Side-chain swaps in a minibinder against a SigE family sigma factor

The target was a SigE family RNA polymerase sigma factor from Kribbella.

Target sequence: MADWERAFRTLLATRGGALRSYAYLLTGDPTTAADLVQEALTRVFGRRRIGEDIDQLEAYVRRAMLNQYVDSRRRLKRWNATRHLLVDVPHHDDDRVAVADEVRRGLATLSPRQRACVVLRYYEDLTVAEIADELGCAEGTVKRHLADARAKLAVQLGITEESTQ

Starting minibinder sequence: SIEEFGKKQEEKAKEILEKYSDNPEAEKDLEKLLEEFEARMEKLAESDSEDSDEELIEIVLDFLFYLAKILFSPP

The predicted pose of the binder on its target:
């Protein structure tokens, strides 16, 4: 009767954690990440999709999240400049959160497209060609974003060009 | 030094996973990650270009993001 509802619940039960982690790395904020996931799910499952397997549905949701993140970068950037005064969650003592926060803080120094490139390259293991396809830009543009992002991250992580000499 | 930085990251990773992993699969994944990280760092230290910051940041990013993937443990 409601095949899409069953697919929706299955996706959340089996892939929801991964989708939330991906959204968190893109947005840097749990509330914004939750909104991104919810809007992407609404977009994908608001169009009836019959016969598609869970891997295809997950891929559609990830692409929708990426597109929305890139498209909303101006609004999100302005909102983030104010939001850091309001958000203190999650604040955890455990080291798992500390590692995630180190990565998150480094990512916060990047432009939205630079950040998308880094997350897709290192977290999702996509090639430059695949990232270019996902973002709808030239491979040279992806390479430039990654080079600029790596330079910023090296400083943020304490790995400057002169730190080891 | 590159070697000191790599050791600090490895120790941090081990402490974190010991606290949050009762899972033999996560432990196996961590061992492979650390083994690969150590091998890449050793090869970098042996190269004539010991101050290749580009290669160092690649190794560190691969390590940190894979570690994050293990810690987030999707199903």
């Amino acid at each position: 009767m409601a095949d899409w509802e069953r697919a929706f619940r299955t996706l959340l039960a089996t892939r929801g954690g991964a989708l939330r982690s991906y959204a968190y790395l893109l947005t840097g904020d749990p509330t914004t990440a939750a909104d991104l996931v919810q809007e992407a799910l609404t977009r994908v499952f608001g169009r009836r999709r019959i016969g598609e397997d869970i891997d295809q549905l997950e891929a559609y949701v990830r692409r929708a999240m990426l597109n929305q993140y890139v498209d909303s970068r101006r609004r999100l950037k302005r909102w983030n400049a104010t939001r850091h005064l309001l958000v203190d969650v999650p604040h955890h003592d455990d080291d798992r959160v500390a590692v995630a926060d180190e990565v998150r803080r480094g990512l916060a120094t990047l432009s939205p497209r630079q950040r998308a490139c880094v997350v897709l390259r290192y977290y999702e293991d996509l090639t430059v060609a695949e990232i270019a396809d996902e973002l709808g830009c030239a491979e040279g543009t992806v390479k430039r974003h990654l080079a600029d992002a790596r330079a910023k991250l090296a400083v943020q992580l304490g790995i400057t060009e002169e730190s080891t000499q | 030094s590159i070697e000191e930085f790599g050791k600090k990251q490895e120790e941090k990773a081990k402490e974190i996973l010991e606290k949050y992993s009762d899972n033999p699969e996560a432990e196996k994944d961590l061992e492979k990650l650390l083994e690969e990280f150590e091998a890449r760092m050793e090869k970098l230290a042996e190269s004539d270009s010991e101050d290749s910051d580009e290669e160092l940041i690649e190794i560190v990013l691969d390590f940190l993001f894979y570690l994050a993937k293990i810690l987030f443990s999707p199903p």

Every structure and outcome described here was computed, and none was measured in a laboratory.

1. I2N+I16H came out far behind the starting design in the prediction. Binder position 2 had no lasting target contact in either form, while H16, also in helix 1, pressed against target V99, which isoleucine had only grazed. A polar ring may have suited that hydrophobic neighbour poorly, but the contacts did not explain so large a drop.

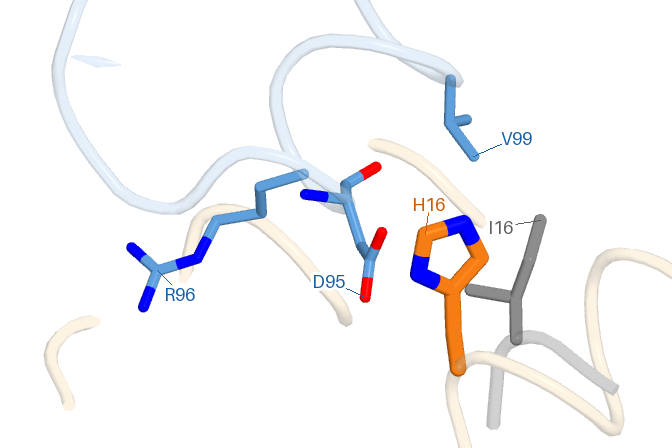
I16H beside target D95, R96 and V99, with the old side chain gray, the new one orange and target residues blue. In every panel, a dashed line is a polar contact in that particular model; only those that persist from model to model count as bonds in the text.

2. Y20E+E58R+F72M was predicted to be severely damaging, and the binder could no longer be placed reliably. Its Y20 had only brushed target R96, but in helix 3, E58 had formed a salt bridge with target R150 and a hydrogen bond to Y122, and F72 had lain against target S21, L25, A100 and Y123. Repulsion between the new arginine and R150 was one plausible cause.

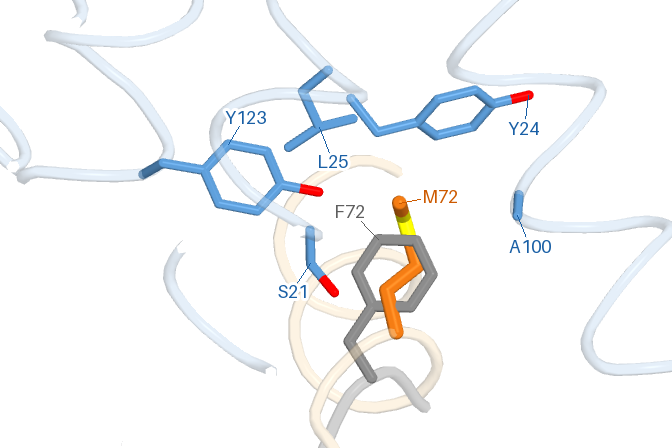
F72M among target S21, Y24, L25, A100 and Y123.

3. F65W+L67I was expected to reduce affinity sharply. In helix 3, F65 had occupied a hydrophobic patch formed by target V103, L107, V118, Y122 and Y123, and L67 had rested on target V99. Tryptophan may have been too large, or β-branched isoleucine awkward in the helix, but no dependable complex emerged to distinguish these possibilities.

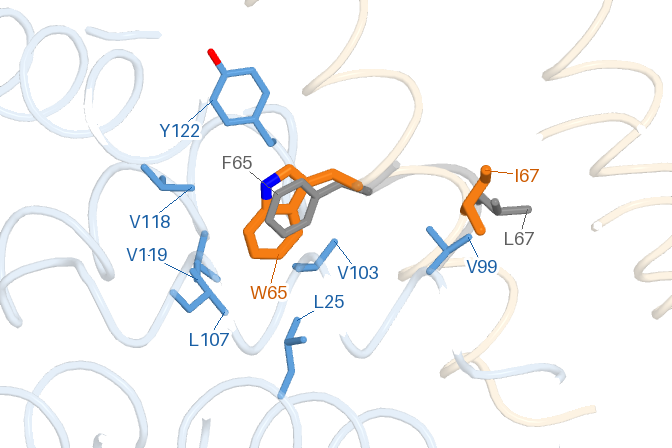
F65W+L67I with target V99, V103, L107, V118 and Y122.

4. I57L+K69Y was far inferior by the score and left the binding arrangement uncertain. Binder I57 had touched target R150, A154 and I159, while K69 had lain along target Y123 and hydrogen-bonded to its backbone. Replacing a flexible, charged donor with an aromatic ring was the more drastic swap, and so the likelier problem.

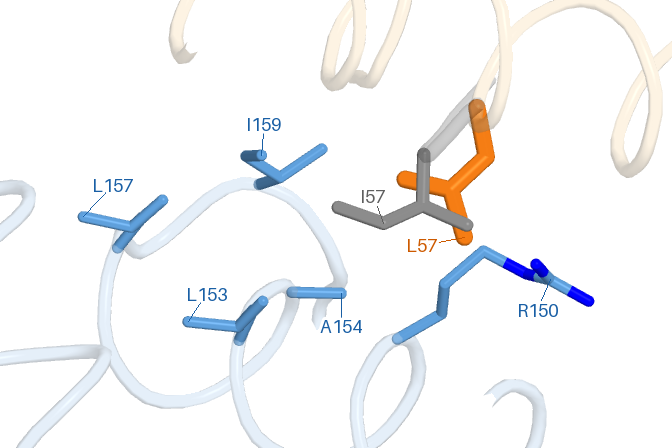
I57L near target R150, A154 and I159.

5. With F5D+E58G+K69L, the design was expected to be a much weaker binder, and it found no convincing position on the target. Aspartate put a charge where F5 had met hydrophobic target I159, while glycine and leucine removed the groups that had bonded to target Y122, R150 and Y123. Any of these could have contributed, as could glycine's tendency to loosen helices.

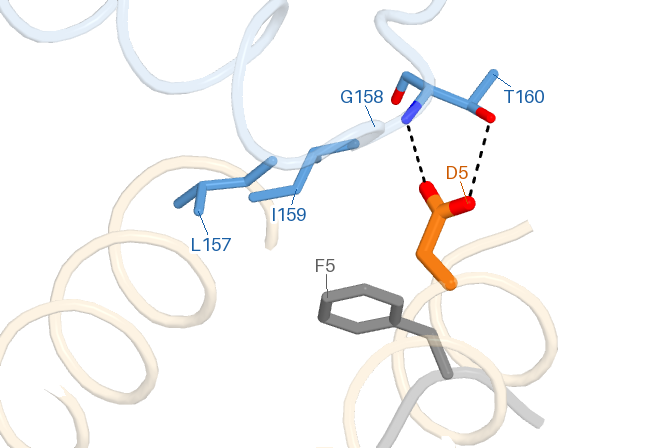
F5D beside target L157, G158, I159 and T160.

6. D53N+E58Y fell far behind in the prediction, again without a trustworthy complex. Binder D53 had touched target T160, and E58 had paired with target R150. Both swaps removed negative charge from helix 3, and tyrosine's inability to form that salt bridge offered a possible explanation.

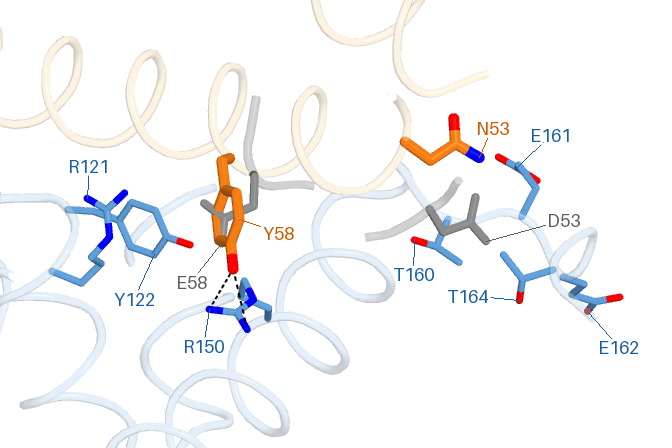
D53N+E58Y with target R121, Y122, R150 and T160.

7. S1L+Y20W+D51Q was inferior by the score, so the starting sequence remained the best design so far. The binder's loop positions 1 and 51 made no persistent target contact before or after. W20 leaned on target R96 more fully than tyrosine had and hydrogen-bonded to D95, gains that left the decline unexplained.

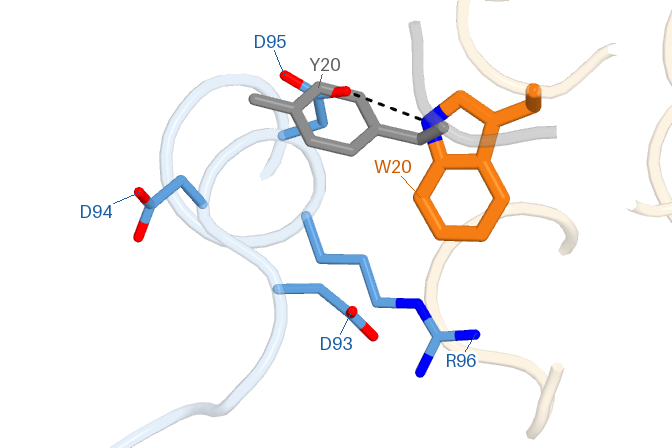
Y20W beside target D93, D94, D95 and R96.

8. D53A+A68V+F72L came out ahead in the prediction and was carried forward. The binder shifted, and V68 reached target L25 and V103, where alanine had merely grazed Y123. L72 stayed against target S21 and L25 and made a backbone hydrogen bond to S21, but gave up A100 and Y123, while A53 lost target T160. Better hydrophobic filling by valine was a reasonable explanation, although its share was not isolated.

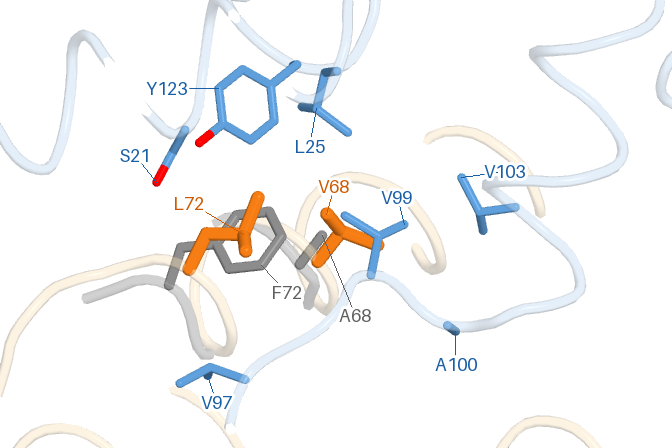
A68V+F72L among target S21, L25, A100, V103 and Y123.

9. F5I+I57L was expected to enhance affinity, and both swaps joined the best design so far. Binder I5 only skimmed target G158, I159 and S163, whereas phenylalanine had sat against the first two, and L57 kept target R150, A154 and I159. Elsewhere, binder S1 gained a hydrogen bond between its backbone and that of target S163, I2 met target T164, and E54 formed a salt bridge with target R150. A smaller residue 5 may have let the two chain ends approach. The result also pointed to K69Y as the difficulty in step 4, though the background had changed.

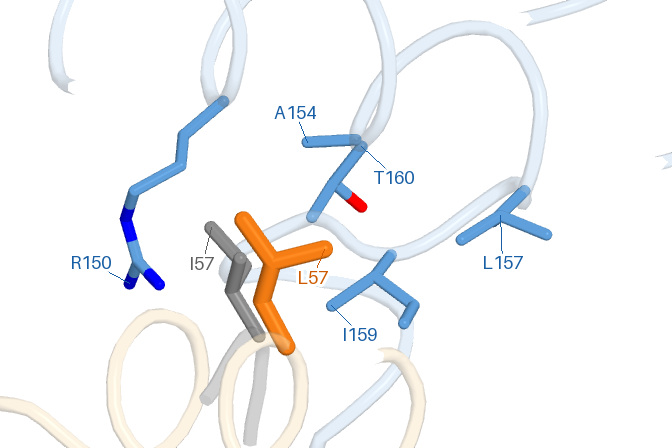
I57L with target R150, A154, L157 and I159.

10. I2R+L57A was predicted to be tolerated, leaving the score about level, and was not kept. Binder R2 exchanged contact with target T164 for a salt bridge to E161, whereas A57 lost target R150 and A154 and scarcely reached I159. The new charge pair may have offset the lost packing.

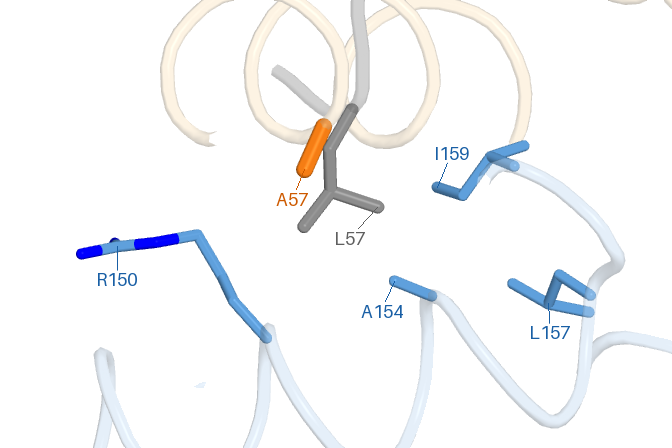
L57A near target R150, A154 and I159.

11. E58L+L61M+L72F was expected to reduce affinity greatly. Binder L58 lost glutamate's salt bridges to target R121 and R150 and its hydrogen bond to Y122, and binder E54 also lost its bonds to R150. M61 retained target Y122 and L153, while F72 touched target S21 and Y24 in place of S21 and L25. Collapse of the polar network seemed the likeliest cause, despite a new salt bridge from binder K69 to target D125.

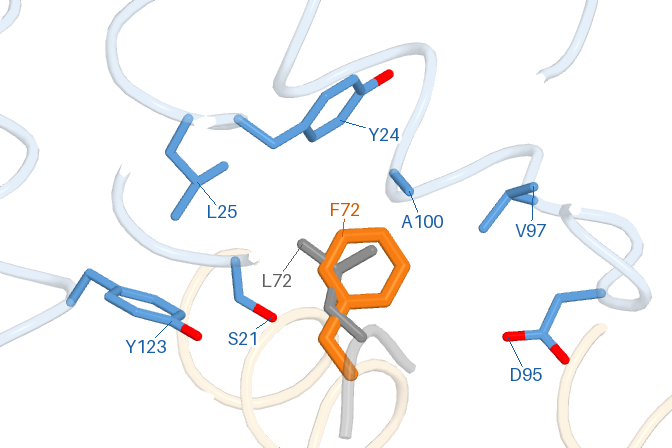
L72F beside target S21, Y24 and L25.

12. K12S+L61F was far inferior by the score. Binder S12 still touched target V99 but lost the salt bridge to E102, which binder K8 took over. F61 added target R150 and I159 to leucine's partners, Y122 and L153, yet the binder shifted and its N terminus lost contacts with target S163 and T164. The bulky ring may have displaced the helix.

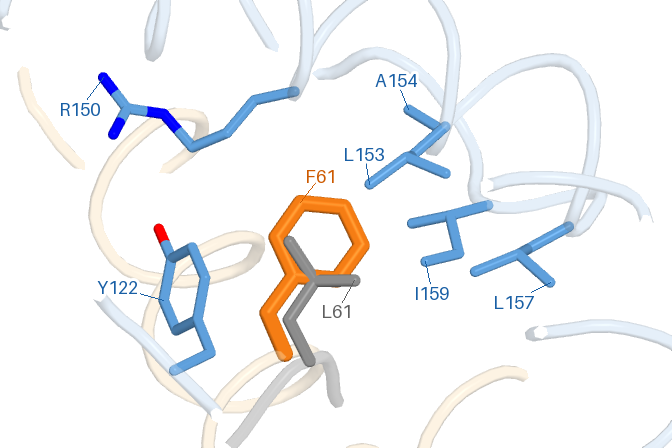
L61F among target Y122, R150, L153 and I159.

13. A53F+L72F was predicted to be advantageous and gave the new best design so far. Binder A53 had by then come to touch target E161, and phenylalanine extended across I159, T160 and E161. F72 lost the backbone hydrogen bond to target S21 but added Y24 to its contacts with S21 and L25. Broader coverage at both ends of helix 3 probably helped, although neither ring was tested alone.

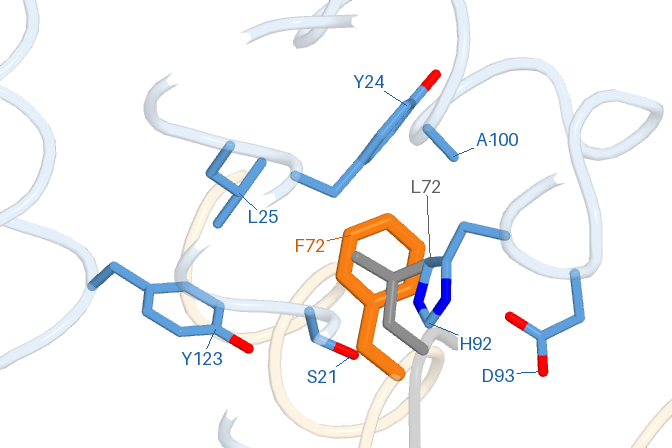
L72F with target S21, Y24, L25 and Y123.

14. I5M+F53L yielded what was expected to be a weaker binder. L53 kept the same target neighbours, and M5 settled against target I159 and T164, but binder I2 lost both T164 and the backbone hydrogen bond to target S163 that it had acquired in step 13. Methionine may have crowded the N terminus, consistent with step 9, or leucine may have covered its site less fully.

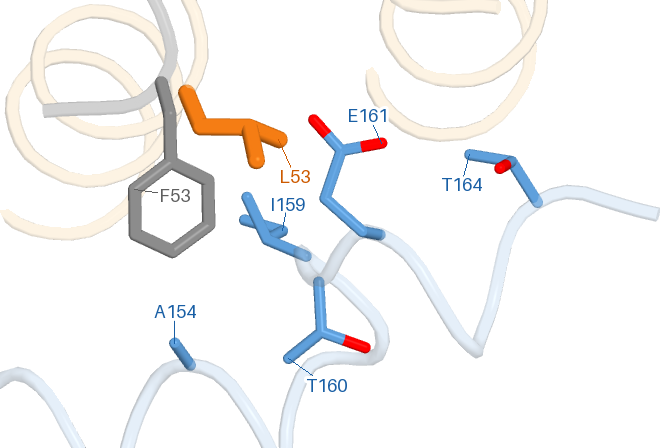
F53L beside target I159, T160 and E161.

15. S1H+E58R+L71N came out far behind in the prediction. Binder H1 made closer contact with target S163 and Q165, and N71 kept target V97 while hydrogen-bonding to the backbone of D94. R58, however, lost glutamate's bonds to target R121, Y122 and R150 and placed a positive charge next to R150, which probably outweighed those gains.

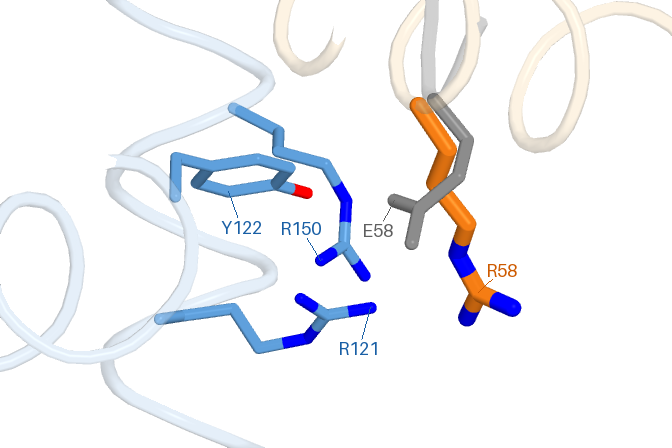
E58R with target R121, Y122 and R150.

16. L61M+F65M+K69N was predicted to be damaging. Binder M61 preserved leucine's contacts, but M65 held only target Y122 and Y123, losing V103, L107 and V118. N69 stayed beside target Y123 without bonding to its backbone. An underfilled hydrophobic patch and a donor too short to reach were both plausible causes.

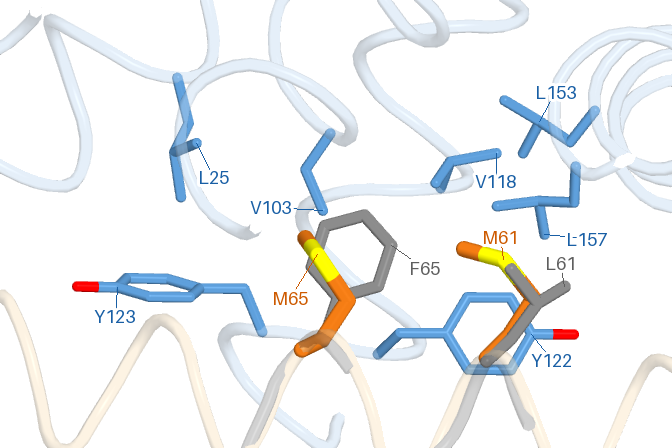
L61M+F65M among target V103, V118, Y122, Y123 and L153.

17. V60I+K69E was inferior by the score. Binder I60 touched target I159 as valine had, while E69 remained against target Y123 but lost the hydrogen bond to its backbone. Glutamate's inability to donate that bond, and perhaps its nearness to acidic target D125, could have accounted for the decline.

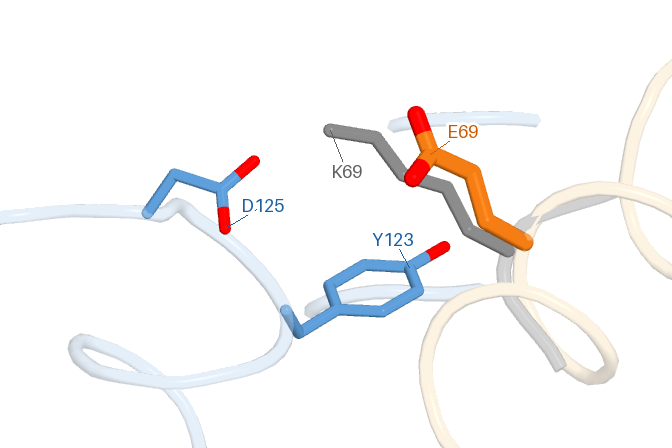
K69E beside target Y123 and D125.

The best design overall came from step 13 and carried F5I+D53F+I57L+A68V, with position 72 restored to phenylalanine. It was far superior to the start by the score, and its interface was predicted with confidence.

Final sequence: SIEEIGKKQEEKAKEILEKYSDNPEAEKDLEKLLEEFEARMEKLAESDSEDSFEELLEIVLDFLFYLVKILFSPP

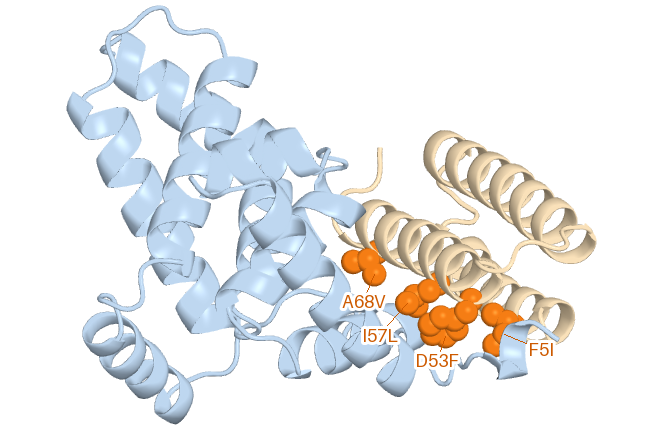
The final complex, with the target pale blue, the binder pale orange and side chains that differ from the start as orange spheres.

The predictions favored an interface carried by a largely hydrophobic face of binder helix 3. Phenylalanine suited position 65 in the patch around target V103 and V118, position 53 against target I159 to E161, and position 72 against target S21, Y24 and L25. Between these rings lay aliphatic L57, V60, L61, L64 and V68. The favored polar residues were glutamate at 58, facing target R121, Y122 and R150, and lysine at 69, reaching the backbone of target Y123. In helix 1, K12 paired with target E102, and a compact I5 appeared to leave room for the N terminus to meet target S163 and T164.

Because swaps always came in groups, these preferences remained inferences. The predictions argued most consistently against replacing binder E58 or K69, and more tentatively against enlarging L61 or exchanging F65. Extra contacts at the edge of the interface did not rescue designs that disturbed these central positions.